# Tuning a minibinder against an arrestin-like protein

The target is an arrestin-like N-terminal domain-containing protein from Penicillium, or possibly one domain of it.

Target sequence: MGNYASNVEITYSIEASVTVDGIFKHVIRKSQQIKFCPVVNLQPHLKPLMRRQEVTFPSRCKDEGMGSVSTTAAYQVSVELSRGEEIVLGRSLPVTVDITKVDPTSEDIVLNDYQAMLIEETVSRVGVKPQAQRVFRILRTVSNLNTATGLADKPLGTTINLSSNSWGEHALPGTITPTFEMRNIAHSHRLEVRLGFKGGSKKAQTRIVEVQFPVKVVASASSDS

Starting binder, 63 residues: VPVKDFTMEGNFRDDEELREYLKQNIAWLKEELKNDEYDESGKQFIRLLIAHDEAKLKAVDER

The site lies mostly on the target's β-strands. The binder's first helix covers a hydrophobic patch formed by the target's Ile119, Phe136 and Ile138. Its second helix crosses a more mixed surface, including the target's Gln115, Arg194, Ile208 and Glu210.

All structures and outcomes here come from computer prediction, with no laboratory measurement behind them. Each mutant is compared with the working design, the best one so far.

## Tyr21→Phe

Tyr21→Phe, in the first helix, is predicted to be neutral. The tyrosine packs against the target's Ile119 and Phe136 and hydrogen-bonds to Glu192 and Gln212. Phenylalanine gives up those bonds but keeps the packing and adds Arg134, suggesting that the ring matters more than the hydroxyl. Tyr21 stays.

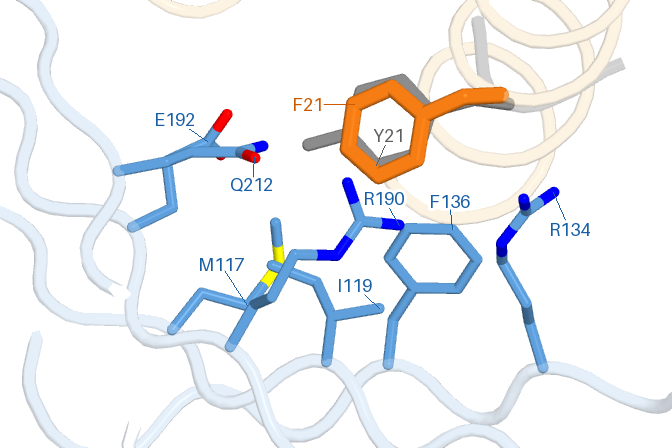
Tyr21→Phe near the target's Ile119 and Phe136, with the old side chain gray, the new one orange and target residues blue. Dashes in these pictures mark polar contacts in a single prediction; the discussion ignores those that don't recur across predictions.

## Gln24→Arg

One turn along, Gln24→Arg is predicted to weaken binding. Glutamine rests on the target's Phe136, whereas arginine only grazes it and Arg134. The binder's Trp28 also loses a hydrogen bond to the target backbone. Repulsion from Arg134 may be responsible, and the change is dropped.

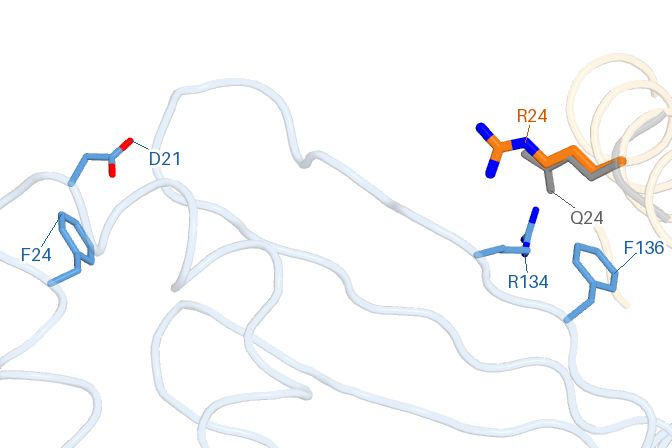
Gln24→Arg beside the target's Arg134 and Phe136.

## Leu49→Gln

In the second helix, Leu49→Gln is predicted to stabilize the complex. Leucine lies against the target's Gln115, Arg194 and Ile208. Glutamine still packs on the last two and now hydrogen-bonds to Gln115 and Arg194. An amide probably suits these polar neighbors better than a purely hydrophobic side chain. This mutant becomes the working design.

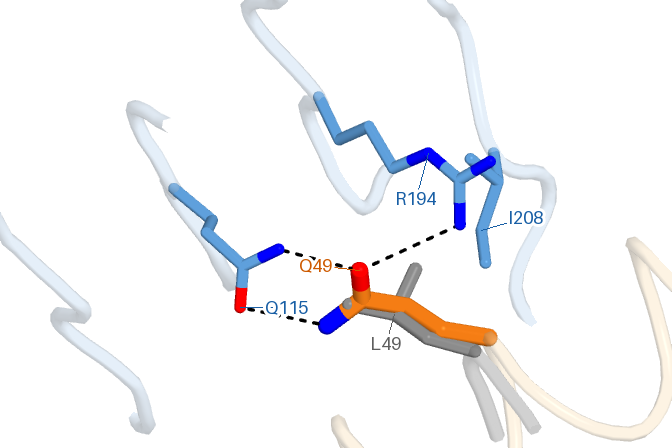
Leu49→Gln with the target's Gln115, Arg194 and Ile208.

## Val3→Ile

Val3→Ile leaves predicted binding about the same. Neither side chain makes steady contact with the target from this spot in the N-terminal loop, so the extra carbon has little to act on. Valine is retained.

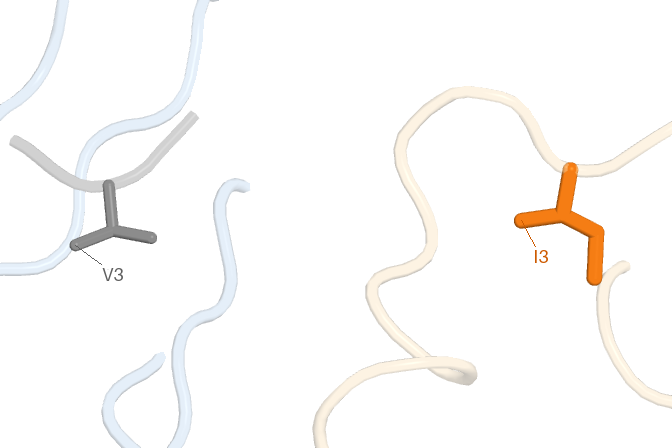
Val3→Ile, with no target residue close enough to draw.

## Phe45→Lys

Phe45→Lys is predicted to destabilize the complex severely. From the second helix, the ring packs against the target's Asp113, Gln115, Arg194 and Ile208. With lysine, the binder cannot be placed reliably at all. A flexible, charged chain seems a poor substitute for that broad surface, so Phe45 stays.

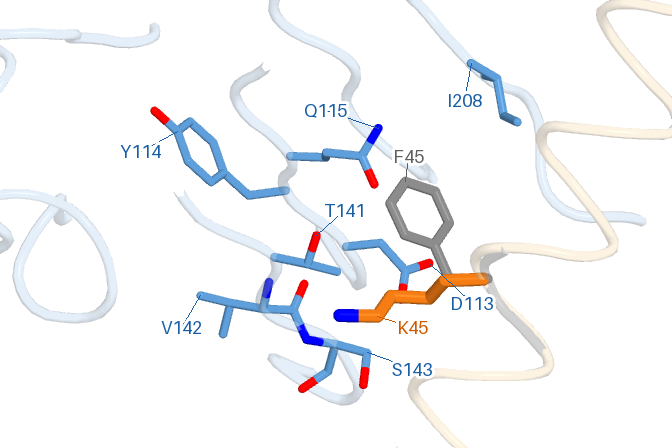
Phe45→Lys near the target's Asp113, Gln115 and Ile208.

## Pro2→Ile

Pro2→Ile is predicted to be strongly deleterious. Proline has no lasting target contact. The mutant docks differently, with Ile2 touching the target's Asn144 and forming a backbone hydrogen bond with Ser143. Proline's rigidity may help hold the loop in shape, though the contacts cannot establish that. It is kept.

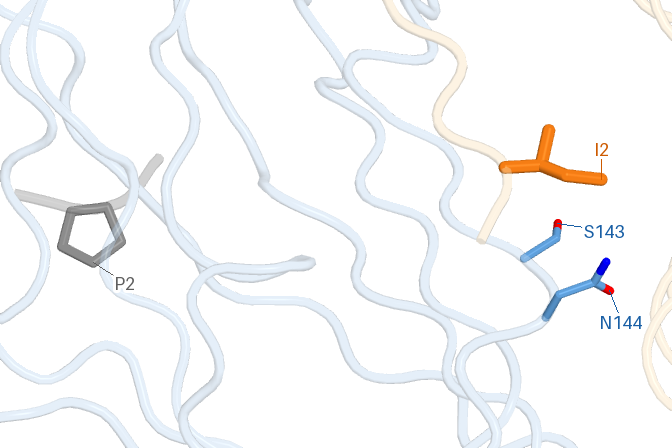
Pro2→Ile with the target's Ser143 and Asn144.

## Gln24→Lys

Gln24→Lys is predicted to weaken binding. Lysine preserves the packing on the target's Phe136, but elsewhere the binder's Phe12 loses touch with the target's Arg190. As with arginine, a positive charge near Arg134 is a plausible cause. Glutamine remains.

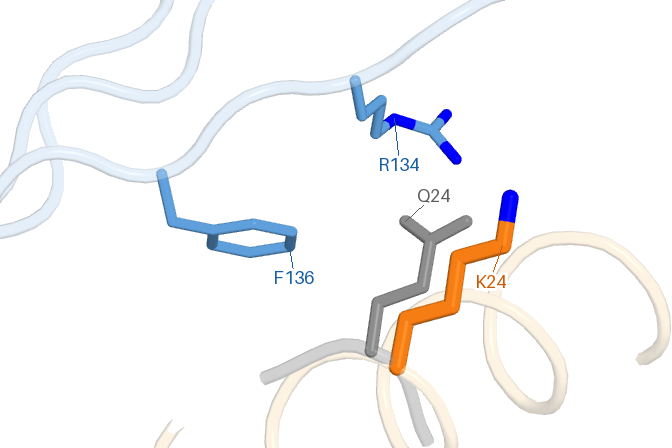
Gln24→Lys beside the target's Arg134 and Phe136.

## Tyr21→Arg and Glu32→Gln

Together, Tyr21→Arg and Glu32→Gln are predicted to destabilize the complex sharply. Arg21 forms a salt bridge with the target's Glu192, but loses Ile119 and sits near the like-charged Arg194. Farther along the helix, Gln32 only brushes the target's Ile138, where glutamate had packed. Losing the ring is a reasonable suspect, but the two effects cannot be separated here. Neither change is adopted.

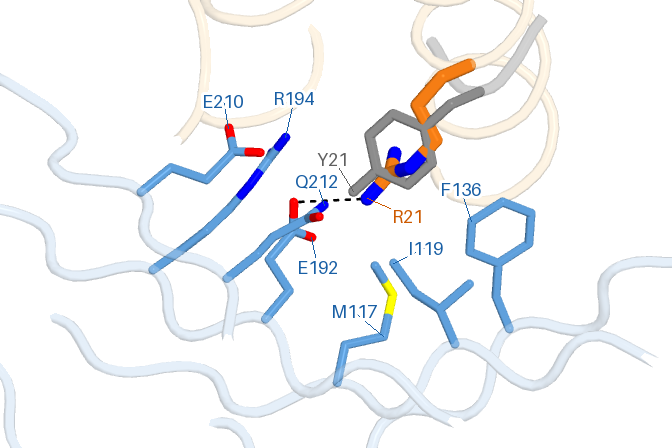
Tyr21→Arg among the target's Ile119, Phe136, Glu192 and Arg194.

## Phe45→Ala

Phe45→Ala is predicted to weaken binding drastically, and it leaves no dependable model of the complex. Alanine removes the ring without adding a charge. Taken with the lysine mutant, this points to lost packing across the target's Asp113, Gln115, Arg194 and Ile208. The working design keeps phenylalanine.

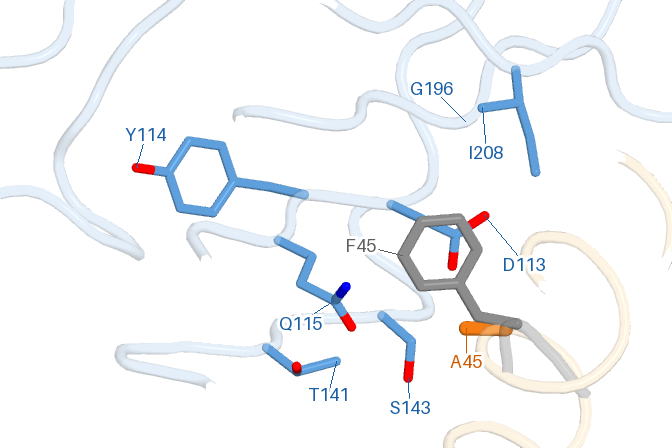
Phe45→Ala near the target's Asp113, Gln115 and Ile208.

## Gln24→Glu

The predicted effect of Gln24→Glu is neutral. Glutamate holds the contact with the target's Phe136 and adds a salt bridge to Arg134. The position thus appears to tolerate negative charge better than positive. The bridge brings no clear gain, perhaps because it costs both charges some hydration, and Gln24 stays.

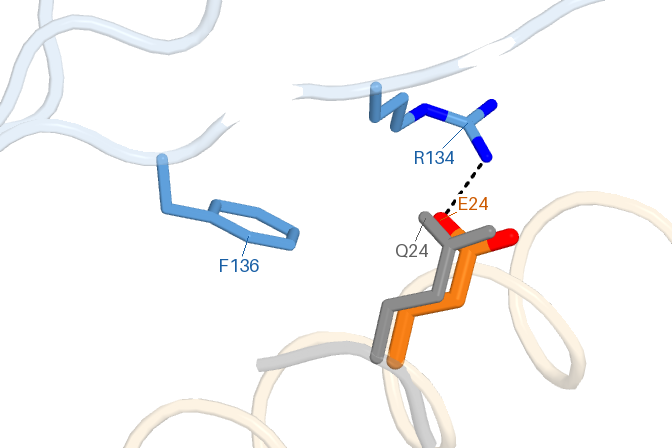
Gln24→Glu beside the target's Arg134 and Phe136.

## Phe6→His

Phe6→His, in the N-terminal loop, is also predicted to be neutral. Phenylalanine packs on the target's Arg51, while histidine just skims Arg52 and Gln53. The binder's Ser41 and Gly42 also lose hydrogen bonds to the target's Ser143. These contacts seem to contribute little at this stage. The change is not kept.

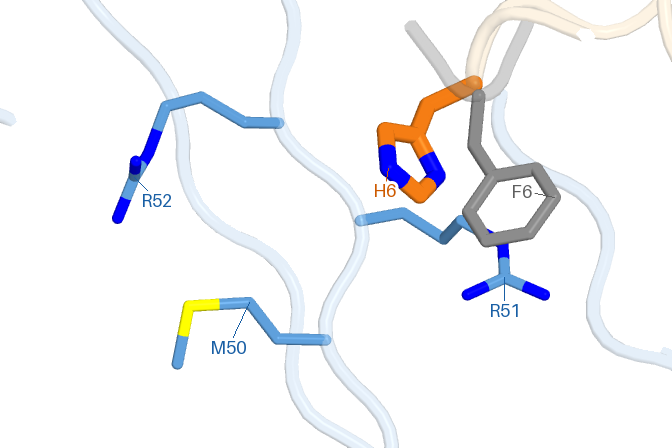
Phe6→His near the target's Arg51 and Arg52.

## Asn25→Ser

Asn25→Ser, in the first helix, is predicted to strengthen binding. Both residues pack on the target's Phe136. The binder's Tyr21 gains contact with Arg134, while the hydrogen bonds to the target's Ser143 and the packing on its Arg51 disappear. A smaller side chain may let the helix settle better, although the contacts offer no clear explanation. Ser25 joins the working design.

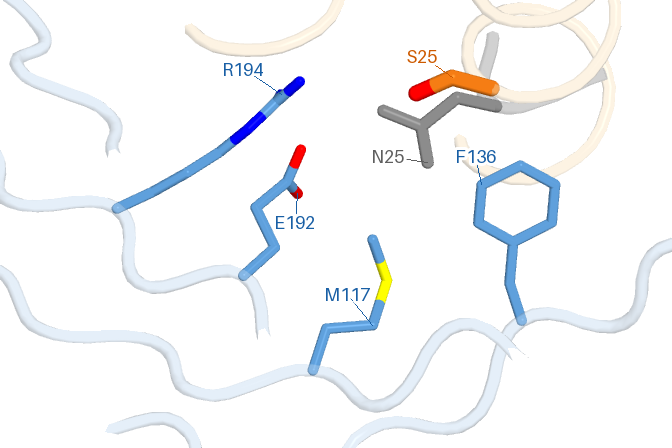
Asn25→Ser with the target's Met117 and Phe136.

## Tyr21→Lys

Tyr21→Lys is predicted to be highly deleterious. Lysine forms salt bridges with the target's Glu192 and Glu210, but approaches the positive Arg194 and gives up packing on Ile119 and Arg134. The binder shifts as well. Charge pairing apparently cannot make up for the ring, so tyrosine stays.

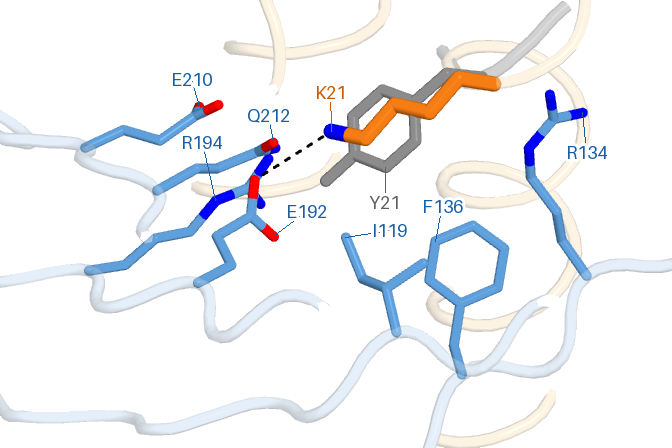
Tyr21→Lys among the target's Ile119, Glu192, Arg194 and Glu210.

## Glu17→Tyr

Glu17→Tyr is predicted to destabilize the complex. Early in the first helix, glutamate forms a salt bridge with the target's Arg134, despite lying near the negative Glu121. Tyrosine hardly reaches Arg134, and the binder's Phe45 loses contact with Gln115. The salt bridge likely outweighs the nearby repulsion, and Glu17 is retained.

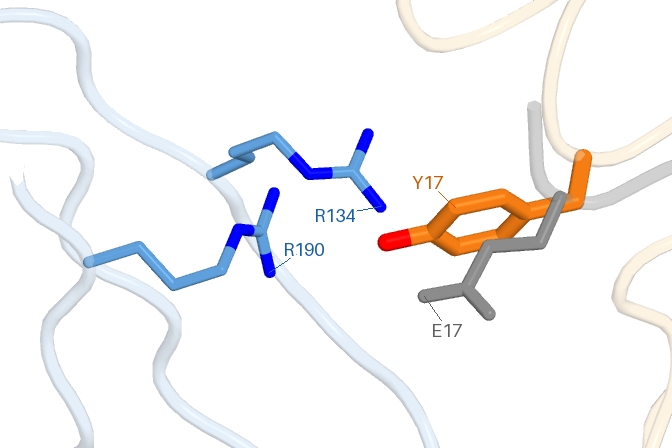
Glu17→Tyr near the target's Arg134 and Arg190.

## Asp5→Asn and Glu32→Gln

The pair Asp5→Asn and Glu32→Gln is predicted to be beneficial. Asp5 lightly touches the target's Gln53, and Asn5 extends that light contact to Arg52, Glu54 and Gln76. Gln32 no longer rests on the target's Ile138. Meanwhile, the binder's Phe6 packs on Arg51 again, and its backbone hydrogen-bonds to Arg52 and Gln53.

Removing negative charge near the target's Glu54 may help the loop lie along this strand, but neither change is tested alone. Both enter the working design.

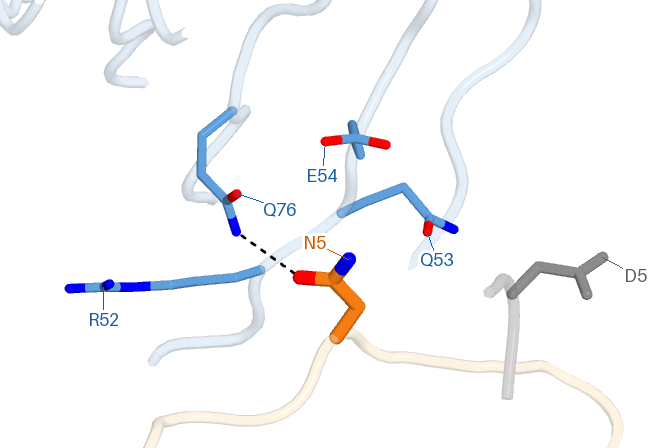
Asp5→Asn beside the target's Arg52, Gln53, Glu54 and Gln76.

## Met8→Val and Phe12→Tyr

Combining Met8→Val with Phe12→Tyr is predicted to weaken binding. Like methionine, valine packs on the target's Glu210 and Gln212. Tyr12 trades packing on Arg190 for packing and a hydrogen bond with Gln212. The binder's Phe6 also loses contact with the target's Glu210, Val211 and Gln212. The loop may fit less snugly, though either change could be the cause. Both are dropped.

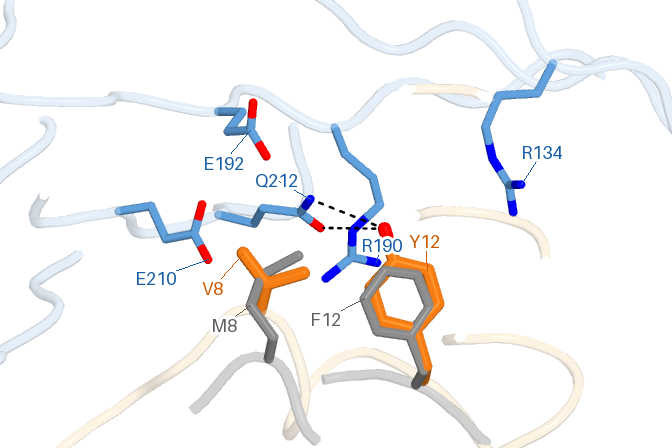
Met8→Val and Phe12→Tyr near the target's Arg190, Glu210 and Gln212.

## Tyr21→Leu

Tyr21→Leu is predicted to destabilize the complex greatly. Leucine still touches the target's Arg134 and Phe136, but loses Ile119 and the hydrogen bonds to Glu192 and Gln212. The binder shifts, and its Phe6 comes away from the target's Arg51 and Arg52. Since phenylalanine is tolerated earlier without those bonds, ring shape and reach seem to matter beyond simple hydrophobicity. Tyr21 stays.

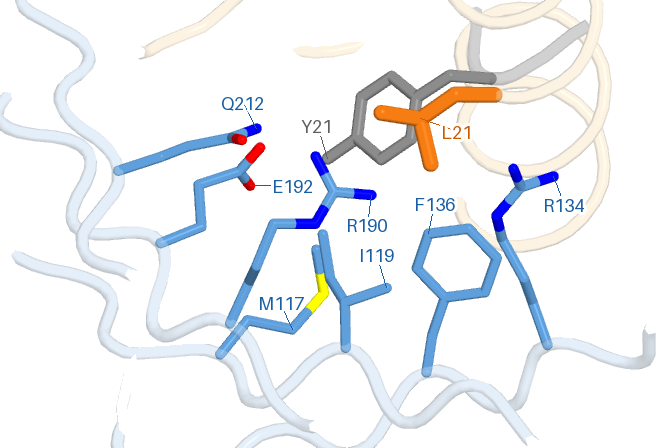
Tyr21→Leu among the target's Ile119, Arg134 and Phe136.

## What this target wants

The best design carries Asp5→Asn, Asn25→Ser, Glu32→Gln and Leu49→Gln. It is predicted to bind far better than the starting binder, with a confidently modelled interface.

Final sequence: VPVKNFTMEGNFRDDEELREYLKQSIAWLKEQLKNDEYDESGKQFIRLQIAHDEAKLKAVDER

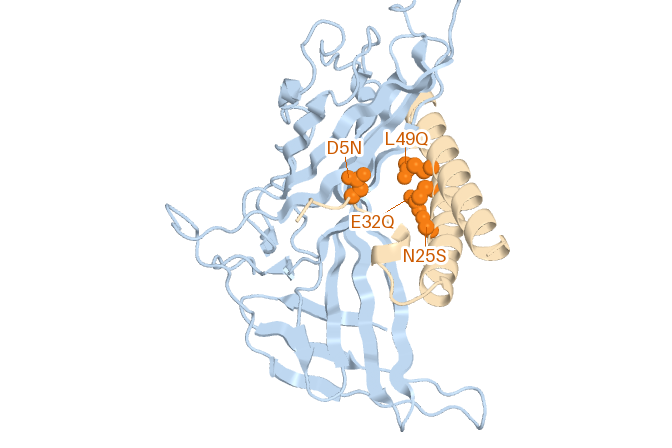
The final complex, with the target pale blue, the binder pale orange and the changed side chains as orange spheres.

The predictions favor aromatic anchors at binder positions 21 and 45. Position 21 takes tyrosine or phenylalanine, reaching the target's Ile119 and Phe136. Position 45 does best with phenylalanine, spanning the target's Asp113, Gln115, Arg194 and Ile208.

Around these anchors, they favor glutamine at 49 to hydrogen-bond with the target's Gln115 and Arg194, a small serine at 25 against Phe136, and glutamate at 17 to pair with Arg134. In the binder's N-terminal loop, they support keeping Pro2 and the Met8–Phe12 combination, with Phe6 lying along the target's Arg51–Gln53 strand. Asn5 and Gln32 are supported only as a pair.

The predictions argue against replacing either anchor with a nonaromatic side chain, even one that adds salt bridges. They also disfavor positive charge at binder position 24, beside the target's Arg134, where glutamine and glutamate serve about equally well.